Substitution trials on a nanobody against a Pumilibacter metal-dependent transcriptional regulator

The target is a metal-dependent transcriptional regulator from Pumilibacter, or possibly one domain of it: MESKSSQLTVSAEDYLEAALVLTLRGERIKVTSIAEMLGVSKPAVTNALESLADKQLLIKRHYGDIFLTEAGKAEAERVYEKHKLLRGFLQSLGVSPQNAEIDCCKIEHDLCDETLNCIKNYMNSRKEI

The starting nanobody, numbered sequentially rather than by an antibody scheme, is: QVQLQESGGGLVQAGGSLRLSCAASGRTSGIYLMGWYRQAPGKERELVATITSSGISYYADSVRGRFTIARDNAKNTVYLQMNSLNPEDTAVYYCNAGEVIVVDPRDIGYWGQGTQVTVSS

This is the structural model for those sequences.
């Protein structure tokens, strides 16, 4: 599990991203797998997944099977791309890969859309030049 | 039903490159995830790379930085560019396509027949 500060709060976006990562790995989306990935308790995962199901971002089936809806896939991909963007941005400033991952995880939920869009445009313009 | 046809395998010297292709045909509208797995003699099949319909990709650690997966949704085709090949990359490479984990039998993933990649030292 990645190292985190003593703060153990995990946003709904982190749960969606974990579900997509498991999908990309060809793995089933299970409470136990998400709990291990995020370093949180199984009850915390269960509560988060119920909230996401209420928002129609995922569906829970018998035997613990979990599926992303079309809306869930779209939102999970948006979150995943945000994480990738911020990690790349921090690395472009000279941050080591290890610290870029840590710091990306700390800030990715706190930036407003304007800031993210500006970072995205900055990164795209530098690659085009 | 979905049929997957791999191509591009062959024999290559260590340090060389190959590009694999996998074209999907049939009922392709439900395909979200495409990817490549490989199986070396005496080993279990292992994930190499996957890519979503929006272009989000994942790589196994053993190939990260050397292999690139790409997808052309208009052609329902996924590609694997393999650079800096070494003998440990020798395996049968299998294309895989499907949706995210689903219980509907019509959405169960599909596999190609495989294409051999042999890297000589």
């Amino acid at each position: 599990m990645e190292s985190k500060s003593s703060q153990l709060t995990v946003s709904a976006e982190d749960y969606l991203e974990a579900a997509l990562v498991l999908t990309l790995r060809g793995e089933r989306i299970k409470v136990t797998s998400i709990a291990e990935m995020l370093g949180v308790s199984k009850p915390a995962v269960t509560n988060a997944l119920e909230s996401l199901a209420d928002k129609q971002l995922l569906i829970k089936r018998h035997y613990g099977d979990i599926f992303l809806t079309e809306a869930g896939k779209a939102e999970a991909e948006r979150v995943y791309e945000k994480h990738k963007l911020l990690r790349g941005f921090l690395q472009s400033l000279g941050v080591s890969p290890q610290n870029a991952e840590i710091d990306c995880c700390k800030i990715e939920h706190d930036l407003c859309d304007e800031t993210l869009n500006c970072i995205k445009n900055y990164m795209n313009s530098r690659k085009e030049i | 039903q979905v049929q997957l046809q791999e191509s591009g395998g062959g024999l290559v010297q260590a340090g060389g490159s190959l590009r694999l292709s996998c074209a999907a045909s049939g009922r392709t509208s439900g395909i979200y995830l495409m990817g490549w797995y490989r199986q070396a003699p005496g080993k279990e099949r292992e994930l190499v790379a996957t890519i979503t319909s929006s272009g989000i990709s994942y790589y196994a650690d053993s190939v990260r930085g050397r292999f690139t997966i790409a997808r052309d949704n208009a052609k329902n085709t996924v590609y694997l560019q393999m650079n800096s090949l070494n003998p440990e990359d020798t395996a049968v490479y299998y294309c895989n396509a499907g949706e995210v984990i689903v219980v509907d039998p019509r959405d169960i993933g599909y596999w190609g027949q495989g294409t051999q990649v042999t890297v000589s030292s």

All structures and outcomes are computed predictions about the interface, and none has been checked by experiment.

Trial 1 applies L33S, T52H and I101L to the starting design, the initial reference. The original residues only graze the target: Leu33 (CDR1) at Thr23 and Leu24, Thr52 (CDR2) at Leu24 and Glu77, and Ile101 (CDR3) at Phe67. The combination is predicted to be strongly deleterious. No reliable pose emerges, which such light contacts do not readily explain.

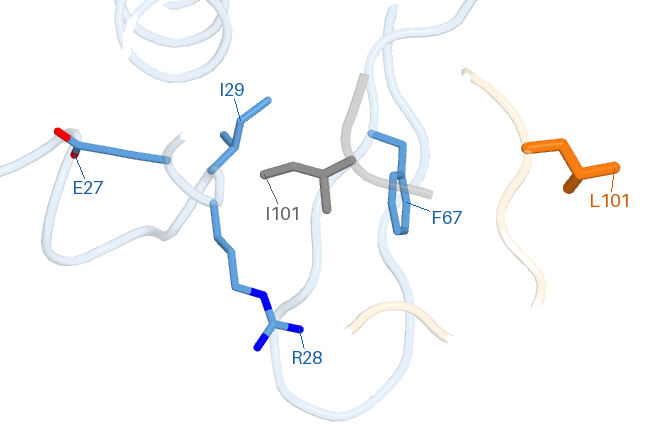
I101L is overlaid on the earlier pose, with the old side chain gray, the new one orange, and target residues including Arg28 and Phe67 blue. The close-ups each come from a single predicted structure, whose polar contacts are dashed; a bond that most other predictions lack is treated as absent in the text.

Trial 2 makes I56V and Y58P in CDR2. Ile56 lies against the target's helical residues Leu24, Glu77, Tyr80 and Glu81, and Tyr58 against its Leu24 and Arg25. Predicted binding weakens sharply, and the nanobody cannot be placed with confidence. Both substitutions probably reduce coverage of target Leu24, and proline may also distort the backbone.

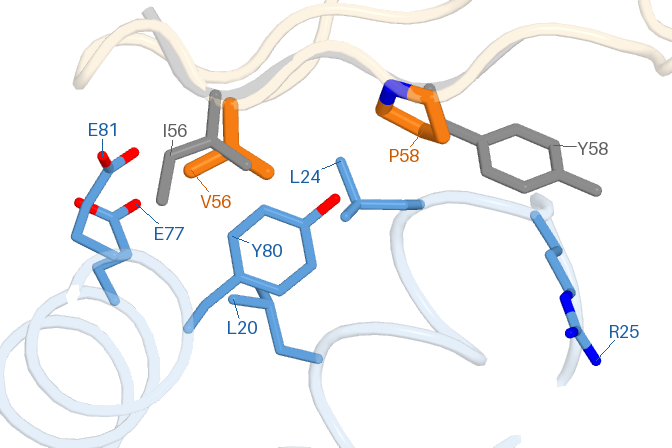
I56V and Y58P are overlaid on the earlier pose near target Leu24, Arg25 and Tyr80.

Trial 3 combines L33V, I56E and S57T, changing the well-packed Ile56, the lightly engaged Leu33, and Ser57, which brushes target Tyr80. The variant is far inferior by the score and lacks a dependable pose. One plausible cause is the negative charge introduced beside target Glu77 and Glu81.

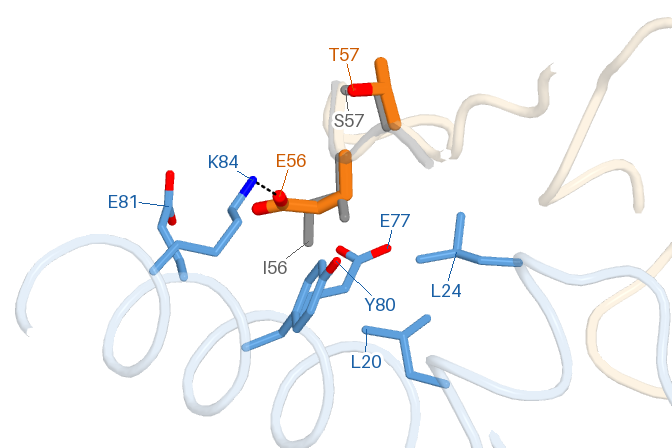
I56E and S57T appear with target Glu77, Tyr80 and Glu81.

Trial 4 pairs S54N with I101Y. Ser54 in CDR2 hydrogen-bonds to target Glu77, while Ile101 just reaches target Phe67. A large loss of binding is predicted, with no trustworthy placement. Either larger side chain may fit poorly, but their effects cannot be separated.

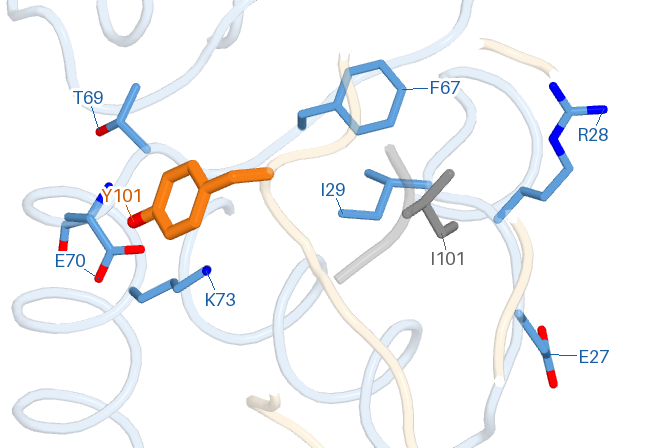
I101Y is overlaid on the earlier pose near target Phe67, Glu70 and Lys73.

Trial 5 introduces P105E, R106K and G109D at CDR3 positions that have no persistent target contact. The set is predicted to be beneficial and becomes the reference. The new residues form no persistent contact either, but binder Tyr32 gains packing with target Thr23 and binder Leu33 with target Leu24, while binder Val100 loses target Lys73. The benefit may be indirect, through loop conformation or added negative charge.

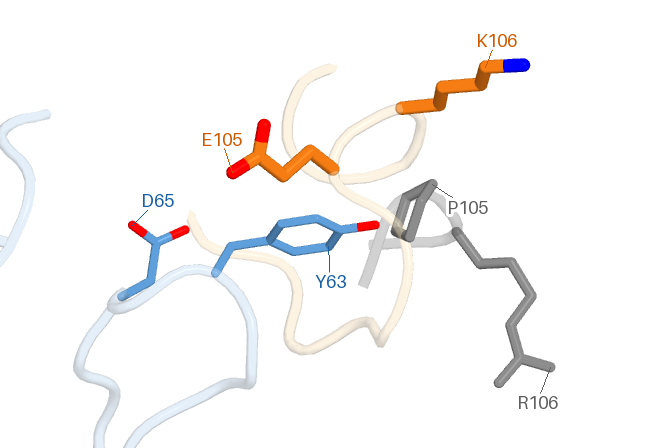
P105E and R106K appear near target Tyr63 and Asp65, with the old binder overlaid on the new pose.

Trial 6 tests I101L and I108L in CDR3. Ile101 now rests against target Phe67, and Ile108 has no regular partner. By the score, this variant is inferior. Leu101 only skims Phe67, and the binder loses its Tyr32 contact with target Thr23 while regaining that of Val100 with target Lys73. The two substitutions together may partly undo the preceding adjustment.

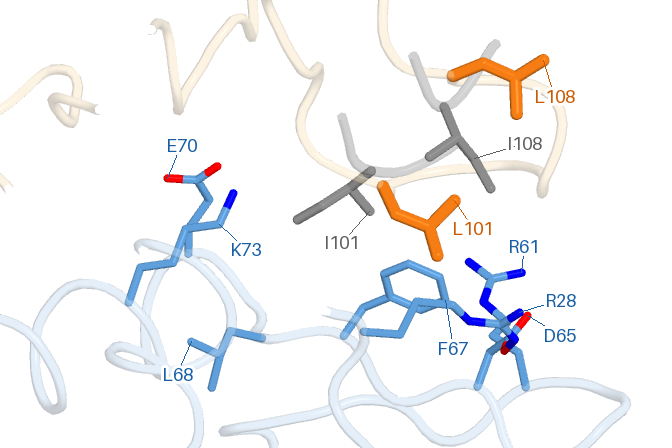
I101L and I108L appear with target Arg28, Phe67 and Lys73.

Trial 7 makes E99Q, I101L and E105P. Glu99 lightly touches target Thr23, Phe67 and Lys73, Ile101 contacts Phe67, and Glu105 has no lasting contact. The substitutions are predicted to weaken binding greatly. The pose shifts, and none of the new residues engages the target steadily. Binder Tyr32 loses target Leu20 and Thr23, and binder Leu33 also loses Thr23, suggesting that CDR3 influences how CDR1 is seated.

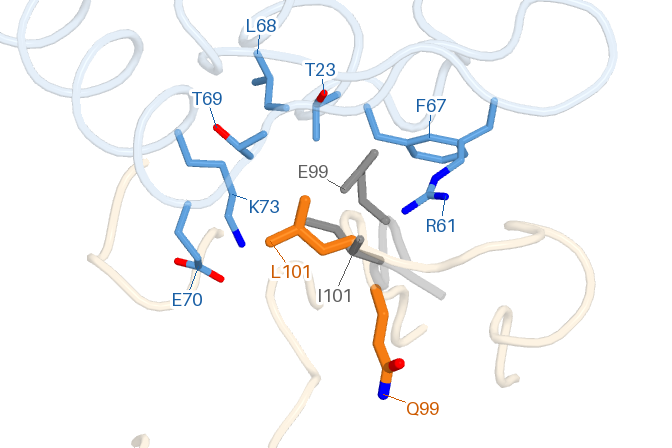
I101L and E99Q appear with target Thr23, Phe67 and Lys73.

Trial 8 combines Y58E, V102W and I108H. Of the original residues, only Tyr58 consistently contacts the target, at Leu24 and Arg25. The result is far inferior by the score, and no credible complex is obtained. Loss of the aromatic ring is a likely contributor, although the CDR3 substitutions may also matter.

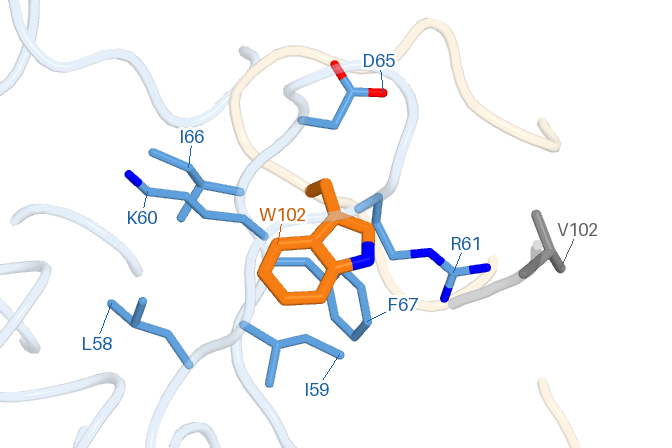
V102W is overlaid on the earlier pose near target Ile59, Arg61 and Phe67.

Trial 9 replaces the same tyrosine through Y58Q and adds V102I at a position without stable contacts. This pair is predicted to be highly deleterious, leaving the pose uncertain. Because V102I is conservative, the likelier explanation is that glutamine cannot reproduce the ring's broad contact with target Leu24 and Arg25.

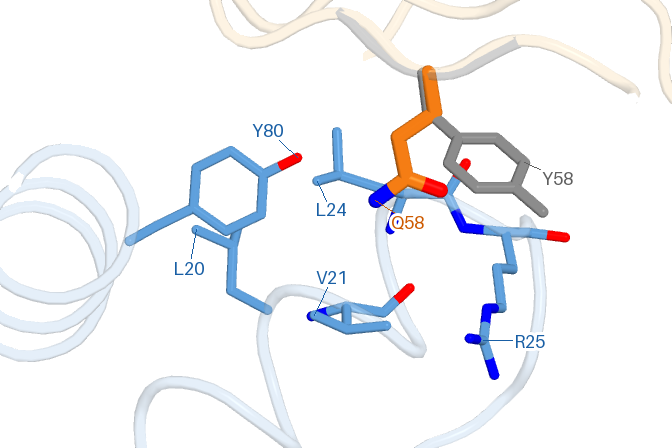
Y58Q is overlaid on the earlier pose near target Leu24 and Arg25.

Trial 10 introduces L33T, Y58D and V103L. Leu33 sits against the target's Thr23 and Leu24, Tyr58 against its Leu24 and Arg25, and Val103 against its Arg61. Modelled binding is much weaker, with no reliable pose. Small polar residues at binder positions 33 and 58 would presumably strip hydrophobic cover from Leu24.

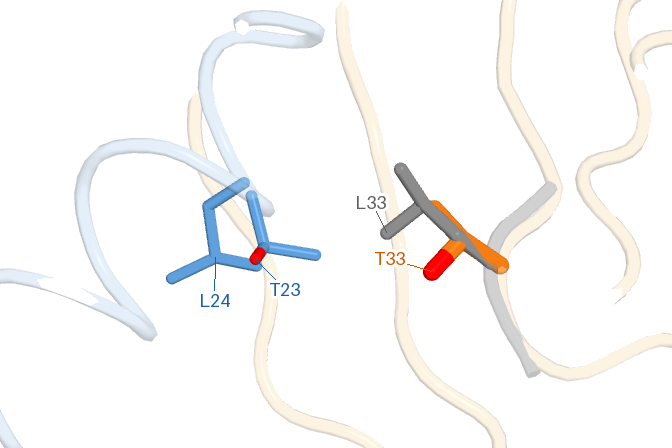
L33T is overlaid on the earlier pose beside target Thr23 and Leu24.

Trial 11 makes S54G and I101L, altering the serine bonded to target Glu77 and the isoleucine resting on target Phe67. The pair is predicted to be neutral, and the reference stands. Gly54 hardly reaches Glu77, and Leu101 lies against target Glu70 instead. The serine's hydrogen bond appears dispensable here.

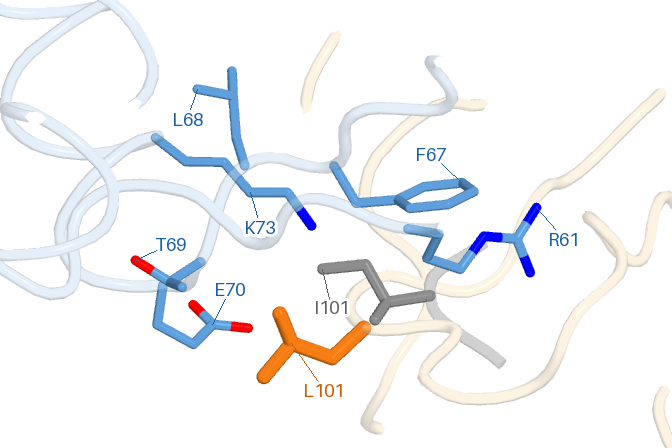
I101L appears with target Phe67, Glu70 and Lys73.

Trial 12 tests I56L, E105L and I108L. Ile56 contacts target Leu24, Glu77, Tyr80 and Glu81, whereas the two CDR3 residues have no fixed partners. The variant is far inferior by the score and cannot be positioned confidently. Leucine preserves hydrophobicity, so position 56 may require isoleucine's particular shape, though losing binder Glu105 could also contribute.

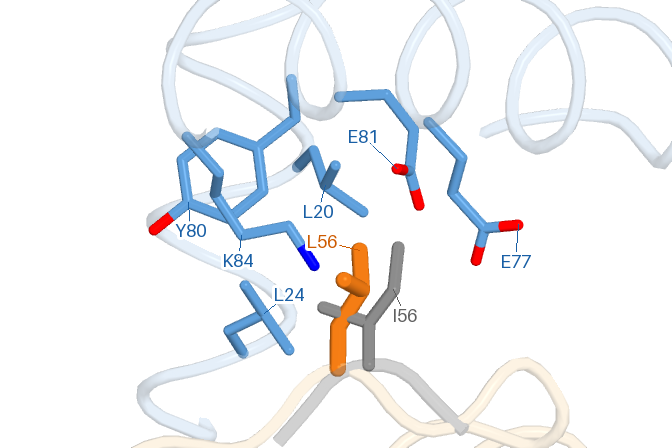
I56L appears with target Leu24, Glu77, Tyr80 and Glu81.

Trial 13 pairs S54G with I108L, removing the hydroxyl that bonds to target Glu77 and changing an unengaged CDR3 residue. Predicted binding is essentially unchanged, so the reference is kept. Gly54 grazes Glu77 and Leu108 finds no regular partner, again suggesting that the hydrogen bond contributes little.

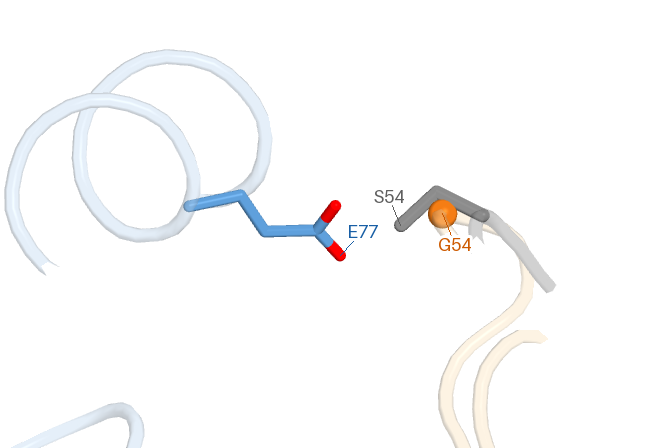
S54G appears beside target Glu77.

Trial 14 combines S54G, at that same hydrogen bond, with G98R, at a CDR3 glycine that has no sustained target contact. The pair is predicted to strengthen binding and becomes the reference. Gly54 only brushes target Glu77, while Arg98 lies against target Gly26 and hydrogen-bonds to its backbone. The pose shifts, bringing binder Val100 onto target Phe67 and binder Glu105 onto target Arg61. Since the other S54G variants are neutral, the long arginine reaching a target loop is a plausible explanation, but G98R is not tested alone.

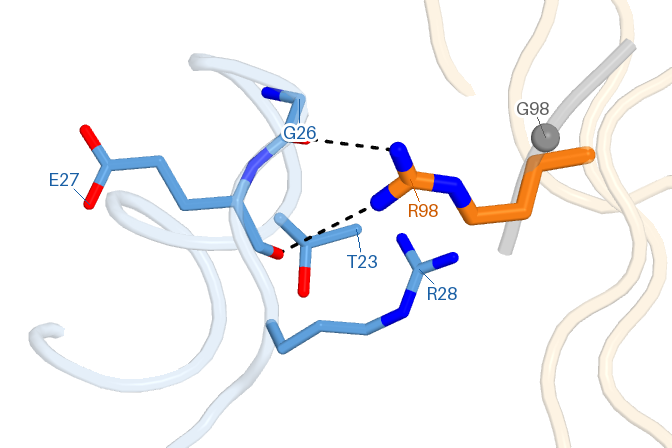
G98R appears with target Thr23, Gly26, Glu27 and Arg28.

Trial 15 makes Y58S and E105R. Tyr58 covers target Leu24 and Arg25, and binder Glu105 now meets target Arg61 and Phe67. The predicted effect is severely deleterious, and no convincing pose remains. Serine lacks the ring's packing surface, and arginine may be repelled by Arg61, so either could be responsible.

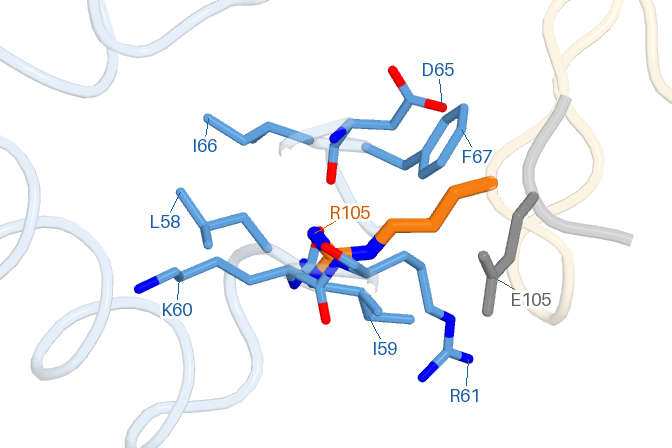
E105R is overlaid on the earlier pose near target Arg61, Asp65 and Phe67.

The best design is that of trial 14, carrying S54G, G98R, P105E, R106K and G109D. It is far superior to the start by the score and has a confidently predicted interface. Its sequence is: QVQLQESGGGLVQAGGSLRLSCAASGRTSGIYLMGWYRQAPGKERELVATITSGGISYYADSVRGRFTIARDNAKNTVYLQMNSLNPEDTAVYYCNAREVIVVDEKDIDYWGQGTQVTVSS

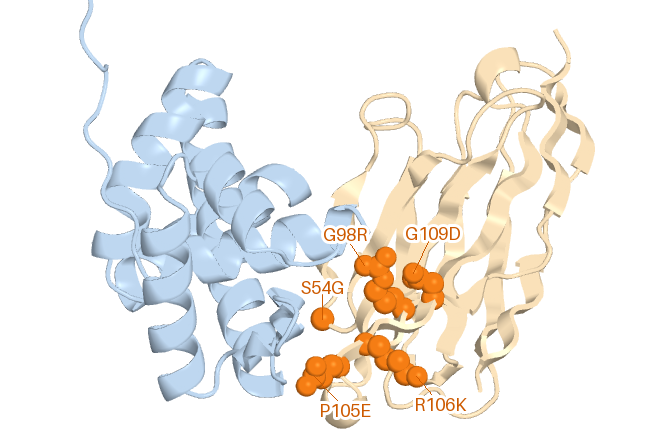
The final complex shows the target in pale blue, the binder in pale orange and the side chains that differ from the start as orange spheres.

The predictions favor a binder that surrounds target Leu24 with hydrophobic side chains: leucine at 33, isoleucine at 56 and tyrosine at 58. Binder Tyr32 spans target Leu20, Thr23, Lys73 and Glu77 and, like binder Thr52, hydrogen-bonds to Glu77. Binder Thr50 bonds to the Leu24 backbone, and framework Leu47 contacts target Arg25, although binder positions 32, 47 and 50 are never varied. Position 54 accepts serine or glycine.

In CDR3, the favored arrangement places Arg98 at the backbone of target Gly26, Val100 and Val102 on target Phe67, Glu105 against target Arg61, and Asp107 in a salt bridge with target Arg28. The predictions disfavor replacing Tyr58 with polar residues or proline, shrinking Leu33, changing Ile56 even conservatively, and removing the acid at 105. Each of these preferences is inferred from substitutions made in combination.